Engineer: The target is methylmalonyl-CoA epimerase from Rhodobacterales. The site combines a helical stretch with neighbouring loops and strands, and the binder is a 74-residue minibinder.

Target sequence: MTWFRPLAALIALFWAAPLVAAQEAPDLLSRWVEEPRAAYPVGEAELEDFEFRARPIVVFADGPGDPQFERQVAFLAERIDELTARDVIVLIDTDPDARSPIRRALRPRGFAVILIGKDGRIAQRKPAPFTGRELIHAIDKLPLRQQEIRDANRPFDRPGAQAMPFSRTE

Starting binder: HHHSDDEDEERRAKERRMYGSVIRDNLDSAARFQRQLAQEPPGSRRARKLERKIDQLLKAAEYFIRKLEAVDAE

In silico complex, binder last:
């Protein structure tokens, strides 16, 4: 009964290849969920990948040694917990030659910082470093952010949030 | 004025994670460009451009390593 072995090996290789490909190219959202405080190169991601899931802060520079890029990283690091609490994903692009999909969509000139709401709209665009405080303030004015704050104050649909007043979360 | 030792260590840990991710990203990009460089004729225009990109990435990684060390010295 050896005639099944060649067919079983071919079927296994065929099914294994798609699984390996999927594992080798996890999207940025999956990586960000695991390490939300990291900065991620834009790679081949598209802005639509984040719509209604995250708020991209995209940092563009002409090279990784740009002093404005270095300063922007420091500003983000100082407030990364507060930004993460607002569903921020930090994206970086210091290689204009790669012509990433996100760079093509946003068309920066030199150094730029762009805040994108969960609705996919550009909320802020600045050709100079943004402090973490400025970014937090800008995010908290966004309509979807204000809706999230209202929903968090109505725990009827969130058993964990409803339990929090009795659990004393400090 | 003064933060507790736990709050200061938590702040440093968060800064270390952010700086560490940027260092890793620069080194990973440099490694990818090294592989592309290996496929180029020596001295070609493309090879010289890749060499400059690699140099910039390594220098930026050194800068962020020094920032990370400064966080640990606080």
């Amino acid at each position: 009964m050896t005639w099944f072995r060649p067919l079983a090996a071919l079927i296994a290789l065929f099914w294994a290849a798609p699984l390996v490909a999927a594992q080798e190219a996890p999207d940025l959202l999956s990586r960000w969920v695991e390490e939300p405080r990291a900065a991620y190169p834009v790679g081949e991601a598209e802005l639509e990948d984040f719509e209604f899931r995250a708020r991209p802060i995209v940092v563009f520079a002409d090279g990784p040694g740009d002093p404005q890029f270095e300063r922007q990283v420091a500003f983000l690091a100082e407030r990364i917990d507060e930004l993460t609490a607002r569903d921020v994903i930090v994206l970086i692009d210091t290689d204009p030659d790669a012509r990433s999909p996100i760079r093509r969509a946003l068309r920066p000139r030199g150094f730029a910082v762009i805040l994108i709401g969960k609705d996919g709209r550009i909320a802020q665009r600045k050709p100079a470093p943004f402090t973490g405080r400025e970014l937090i303030h800008a995010i908290d004015k966004l309509p979807l952010r204000q809706q999230e704050i209202r929903d968090a104050n109505r725990p009827f649909d969130r058993p964990g949030a409803q339990a929090m007043p009795f659990s004393r979360t400090e | 004025h003064h933060h507790s030792d736990d709050e200061d260590e938590e702040r440093r840990a968060k800064e270390r994670r952010m700086y560490g991710s940027v260092i890793r990203d620069n080194l990973d990009s440099a490694a990818r460009f090294q592989r592309q460089l290996a496929q180029e004729p020596p001295g070609s225009r493309r090879a010289r451009k890749l060499e400059r990109k690699i140099d910039q990435l390594l220098k930026a990684a050194e800068y962020f390593i020094r920032k990370l060390e400064a966080v640990d010295a606080e």

Analyst: The structures and binding effects here, however plausible, are computed rather than measured. Each mutant is compared with the parent sequence, meaning the best design so far.

Engineer: Binder Met18, in helix 1, rests against target Leu76, Ala77, Ile80 and Val90. Does M18D make the binder stick better?

Analyst: No, predicted binding is far worse, and the mutant has no reliable placement on the target. The likely reason is that a short, charged aspartate cannot fill this hydrophobic patch and is costly to remove from water.

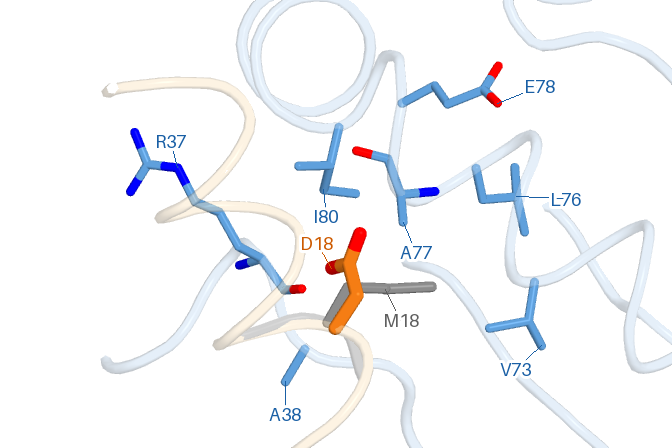
M18D overlaid on the parent pose near target Leu76, Ala77 and Ile80, with the old side chain gray, the new one orange and target residues blue. Throughout, dashed lines are the polar contacts of just the one model drawn; the text goes by what most predictions agree on, which may be fewer bonds.

Engineer: Binder Asn26, in helix 1, only grazes target Pro64. Would N26L bind better or worse than the parent sequence?

Analyst: Far better, by prediction, so this becomes the parent sequence. Leucine also only grazes Pro64, while binder Arg17 is no longer close to the like-charged target Arg37. The contacts hardly explain so large a gain; leucine may help by stabilizing the helix.

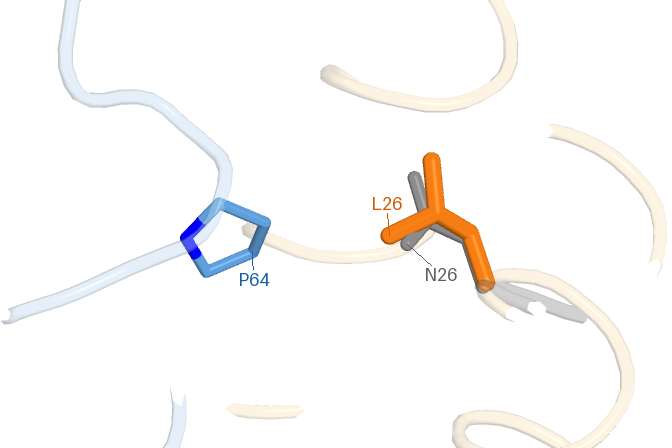
N26L beside target Pro64.

Engineer: Binder Arg17, in helix 1, now has no steady partner, and Tyr63, in helix 2, lies against target Glu70. What is the expected effect of R17V with Y63K?

Analyst: They are expected to enhance binding, and both are carried forward. Val17 nestles against target Glu35, Arg37 and Ala38, while Lys63 skims target Gly65 and Glu70. Binder Met18 and Val22 gain contact with target Ala38 and Val73, respectively. Less positive charge near Arg37 and more near Glu70 could both help, but neither replacement can be credited alone.

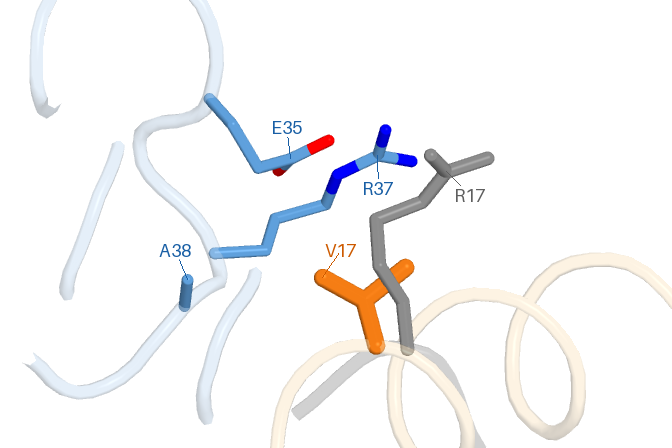
R17V with target Glu35, Arg37 and Ala38.

Engineer: Binder Lys14, in helix 1, touches target Arg37 and forms a salt bridge with Asp81, while binder Lys63 brushes target Gly65 and Glu70. K14R with K63M would impair recognition. True?

Analyst: Not true; predicted recognition stays steady, and the parent sequence stands. Arg14 keeps the bridge and touches target Ile80 instead of Arg37, and Met63 leans on Glu70. These appear to be even trades.

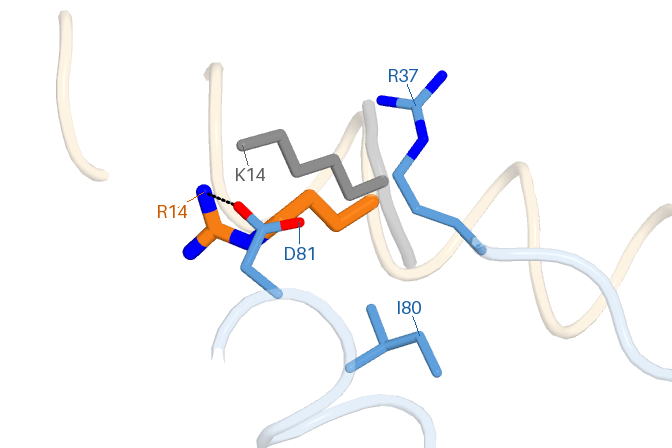
K14R with target Arg37, Ile80 and Asp81.

Engineer: Binder Ser21, in helix 1, sits against target Ala38 and hydrogen-bonds to the backbone of Ala39. Binder Ala60, in helix 2, meets target Pro64. Does S21R with A60I improve binding?

Analyst: No, computed binding is far worse, and no dependable binding arrangement emerges. Both replacements put bulk where a small residue meets the target, so crowding is plausible, though this pair cannot show which is responsible.

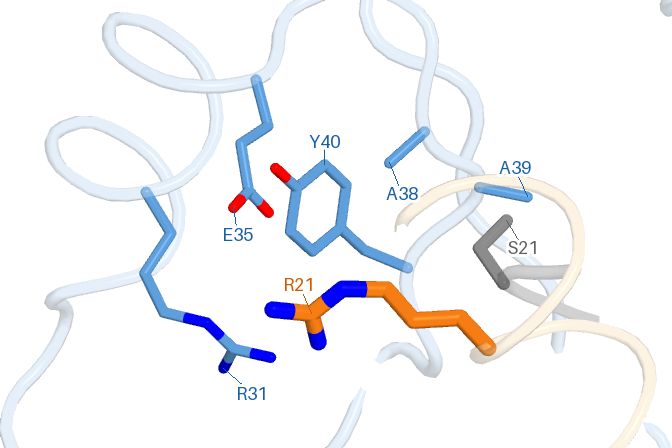
S21R with target Glu35, Ala38, Ala39 and Tyr40.

Engineer: Binder Lys14 pairs with target Asp81, and binder Leu57, in helix 2, rests on target Pro64. Would K14E with L57M bind better or worse?

Analyst: Neither; the prediction is about the same. Glu14 still touches target Arg37 and Asp81, but now faces the aspartate with a like charge, and Met57 stays on Pro64. The salt bridge seems dispensable, unless the methionine offsets its loss.

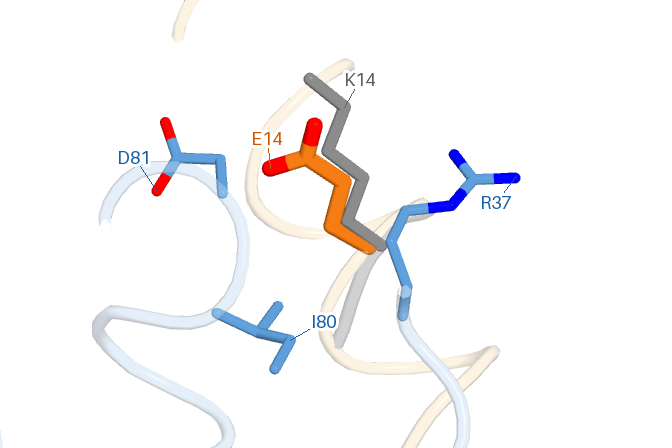
K14E with target Arg37, Ile80 and Asp81.

Engineer: Binder Val17 contacts target Glu35, Arg37 and Ala38, and binder Lys67, in helix 2, forms a salt bridge with target Glu70. What should V17L with K67R do?

Analyst: They are expected to have essentially no effect on binding. Both conservative replacements keep their partners, although binder Met18 and Leu26 lose some packing. The extra size apparently brings no net benefit.

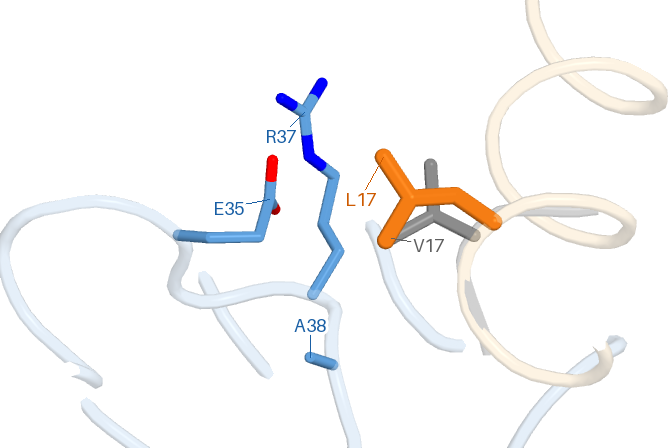
V17L with target Glu35, Arg37 and Ala38, the parent overlaid on the mutant's pose.

Engineer: Binder Asp25, in helix 1, lies against target Pro41. Is it true that D25Q would impair recognition?

Analyst: Not true; modelled recognition holds steady. Gln25 touches target Tyr40 and Pro41 and hydrogen-bonds to the backbone of Ala39, while binder Met18 loses target Ala38. The new bond may merely replace one with water.

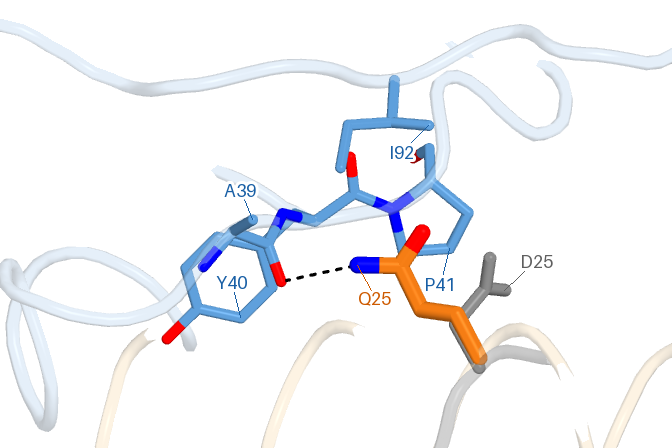
D25Q with target Ala39, Tyr40, Pro41 and Ile92.

Engineer: With binder Val17 against target Glu35, Arg37 and Ala38, and binder Asp25 on target Pro41, does V17E with D25T make the binder stick better?

Analyst: No, predicted binding stays roughly where it was. Glu17 forms a salt bridge with Arg37 but gives up the other neighbours, and Thr25 adds target Ile92. Binder Arg24 pairs with target Glu35, while binder Met18 and Leu26 lose packing. Gains and losses probably cancel.

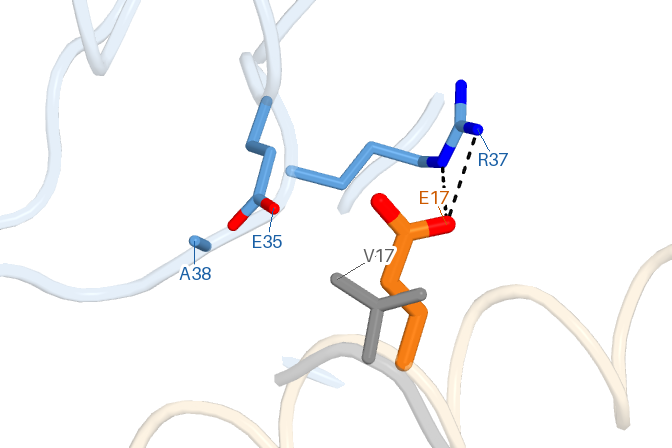
V17E with target Glu35, Arg37 and Ala38.

Engineer: Binder Glu15, in helix 1, rests on target Ala77. Would E15P bind better or worse?

Analyst: Neither; computed binding is about the same. Pro15 hardly reaches Ala77, and binder Met18 trades target Ala38 for Val73. Proline usually strains a helix, and the contacts do not explain why it is tolerated here.

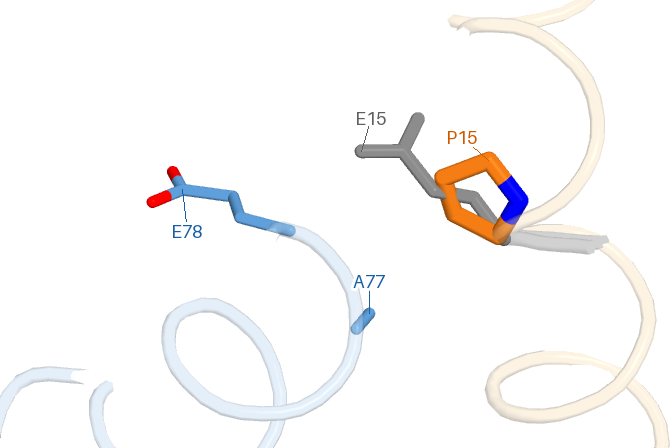
E15P with target Ala77 and Glu78.

Engineer: Binder Ser21 touches target Ala38 and bonds to the Ala39 backbone. What is the expected effect of S21V?

Analyst: It is expected to diminish binding greatly. Valine still touches Ala38 but has no hydroxyl for the hydrogen bond. This position probably needs a small polar group that can reach the target backbone, which also fits the mutant containing S21R.

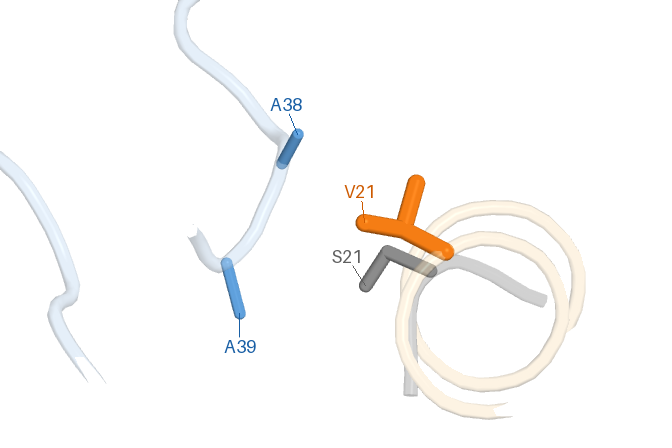
S21V with target Ala38 and Ala39, the parent overlaid on the mutant's pose.

Engineer: Binder Ala60 sits against target Pro64. A60I alone would impair recognition. True?

Analyst: True, recognition is predicted to suffer. Ile60 touches target Pro64 and Gly65, and binder Lys63 gains a salt bridge to target Glu70. However, binder Lys49 and Lys53 lose their bridges to target Asp97 and Asp95, respectively. The branched side chain may wedge that part of helix 2 away. The loss is smaller than with S21R included, suggesting that the arginine does harm too.

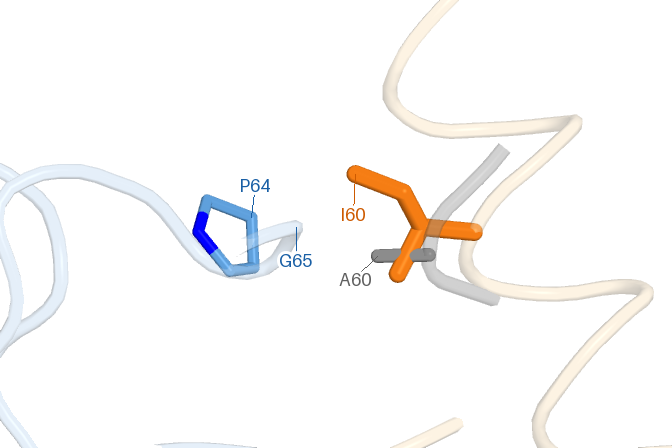
A60I with target Pro64 and Gly65.

Engineer: Binder Glu15 has only target Ala77 as a partner. Does E15F make the binder stick better?

Analyst: Yes, it improves predicted binding and joins the parent sequence. Phe15 spreads over target Ala74, Ala77 and Glu78. Binder Arg11 forms a salt bridge with that glutamate, and binder Lys14 bonds to its backbone and touches target Ile80, giving up the Asp81 bridge. The broad ring probably helps by covering the flat, nonpolar surface that the alanines present.

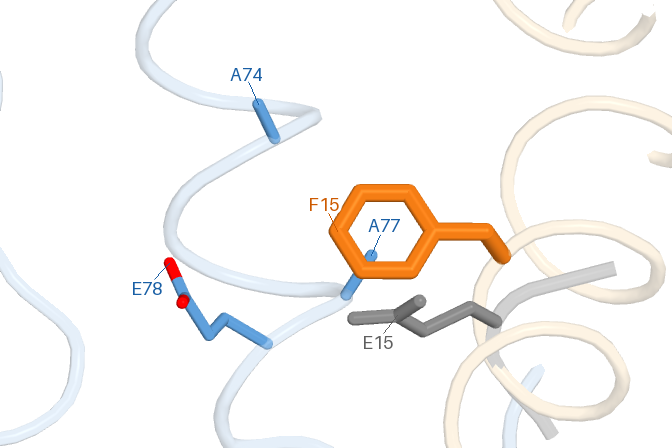
E15F with target Ala74, Ala77 and Glu78.

Engineer: Binder Ala60 still meets target Pro64. Would A60K bind better or worse than this parent sequence?

Analyst: Far worse, by prediction. Lys60 touches target Pro64 and Gly65, and binder Lys53 loses its packing against target Asp97. Those changes are modest for such a loss, but as with isoleucine, space seems short, and partly burying a charge may add to the cost.

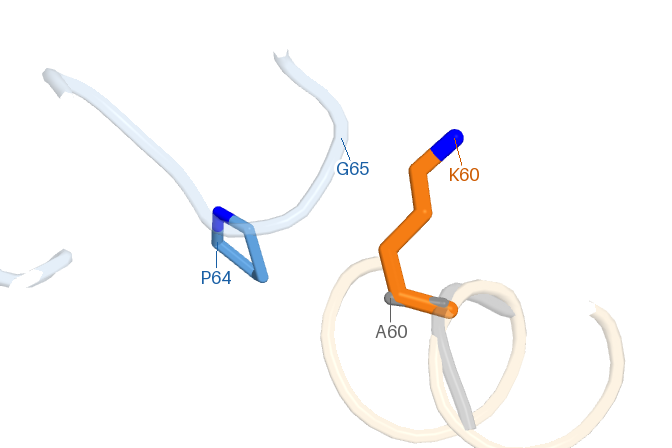
A60K with target Pro64 and Gly65, the parent overlaid on the mutant's pose.

Engineer: Binder Lys53, in helix 2, bridges to target Asp95 and Asp97, and binder Ala60 touches target Pro64. What should K53R with A60G do?

Analyst: They are expected to leave binding about the same. Arg53 keeps the Asp95 bridge, loses Asp97 and bonds to the backbone of target Thr94. Gly60 scarcely reaches Pro64, and binder Leu57 loses contact with it. Shrinking position 60 seems easier than enlarging it, although the arginine could be compensating.

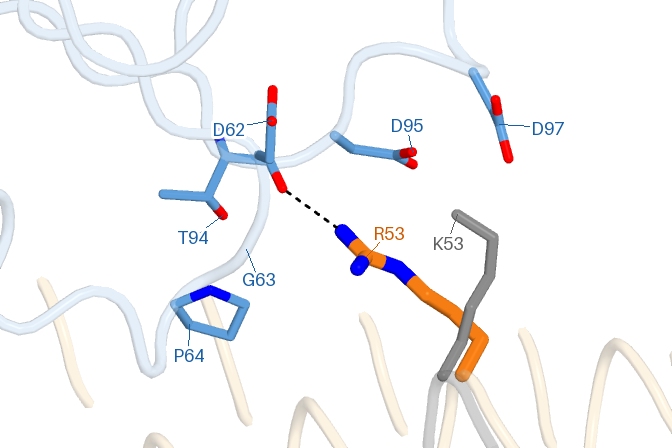
K53R with target Thr94, Asp95 and Asp97.

Engineer: Binder Val17 lies against target Glu35, Arg37 and Ala38. V17S would impair recognition. True?

Analyst: Not true; predicted recognition stays steady. Ser17 touches only Arg37, which also gains a salt bridge from binder Glu10 and contact with binder Lys14. Since mutants with leucine or glutamate here also hold level, valine's packing seems inessential.

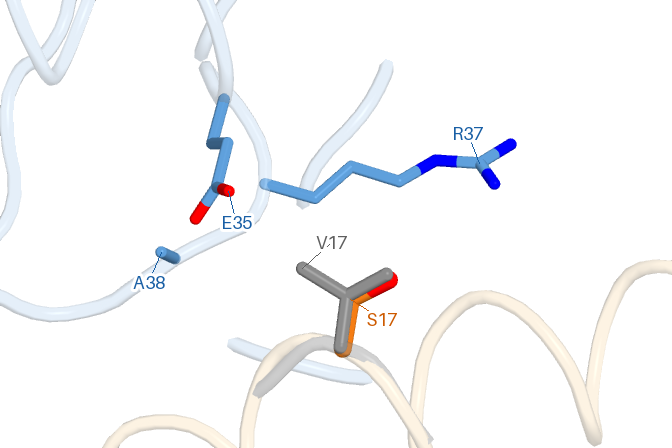
V17S with target Glu35, Arg37 and Ala38.

Engineer: Binder Phe15 covers target Ala74, Ala77 and Glu78. Does F15R improve binding?

Analyst: No, it makes modelled binding worse. Arg15 touches only Ala77. Binder Arg11 and Lys14 lose their bonds to target Glu78, though Lys14 regains its bridge to target Asp81. This suggests that the patch rewards a broad nonpolar face, which arginine, glutamate and proline all lack.

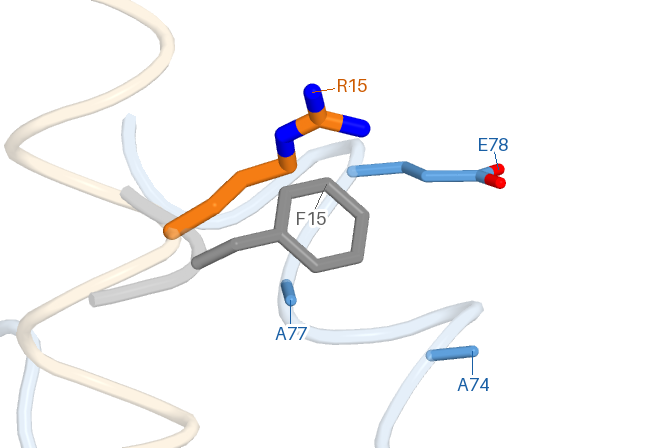
F15R with target Ala74, Ala77 and Glu78.

Engineer: In the current parent sequence, binder Leu26 rests on target Pro64. Would L26M bind better or worse?

Analyst: Neither; predicted binding is about the same, so leucine stays. Met26 keeps the Pro64 contact, and binder Gln56 gains one. Methionine and leucine are both hydrophobic and comfortable in helices, which may be why either serves here.

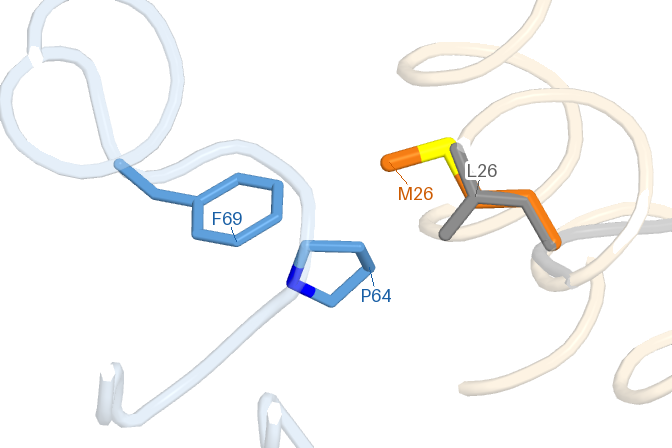
L26M with target Pro64 and Phe69.

Engineer: Which design is best overall?

Analyst: The one carrying E15F, R17V, N26L and Y63K. It is predicted to bind far better than the start, with a confidently modelled interface.

Final sequence: HHHSDDEDEERRAKFRVMYGSVIRDLLDSAARFQRQLAQEPPGSRRARKLERKIDQLLKAAEKFIRKLEAVDAE

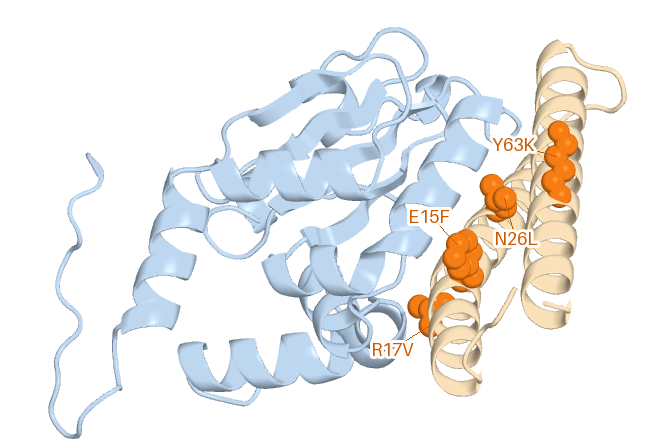
The whole final complex, with the target pale blue, the binder pale orange and side chains that differ from the start as orange spheres.

Engineer: What does this target want from a binder?

Analyst: The predictions favor a largely hydrophobic face on binder helix 1. That means methionine at 18 against target Leu76, Ala77 and Ile80, phenylalanine at 15 over target Ala74 and Ala77, and leucine or methionine at 26 beside target Pro64. They also favor two small binder residues: Ser21, bonding to the backbone of target Ala39, and Ala60, close against target Pro64.

Around these, binder Lys49 and Lys53 complement the acidic patch at target Asp95 and Asp97, and binder Lys63 pairs with target Glu70, though no mutant isolates the value of those bridges. Binder positions 14, 17 and 25 tolerate varied side chains, and extra polar contacts there bring no clear predicted gain on their own. The replacements to avoid are aspartate at 18, arginine in place of the ring at 15, a larger side chain without the hydroxyl at 21, and bulk at 60.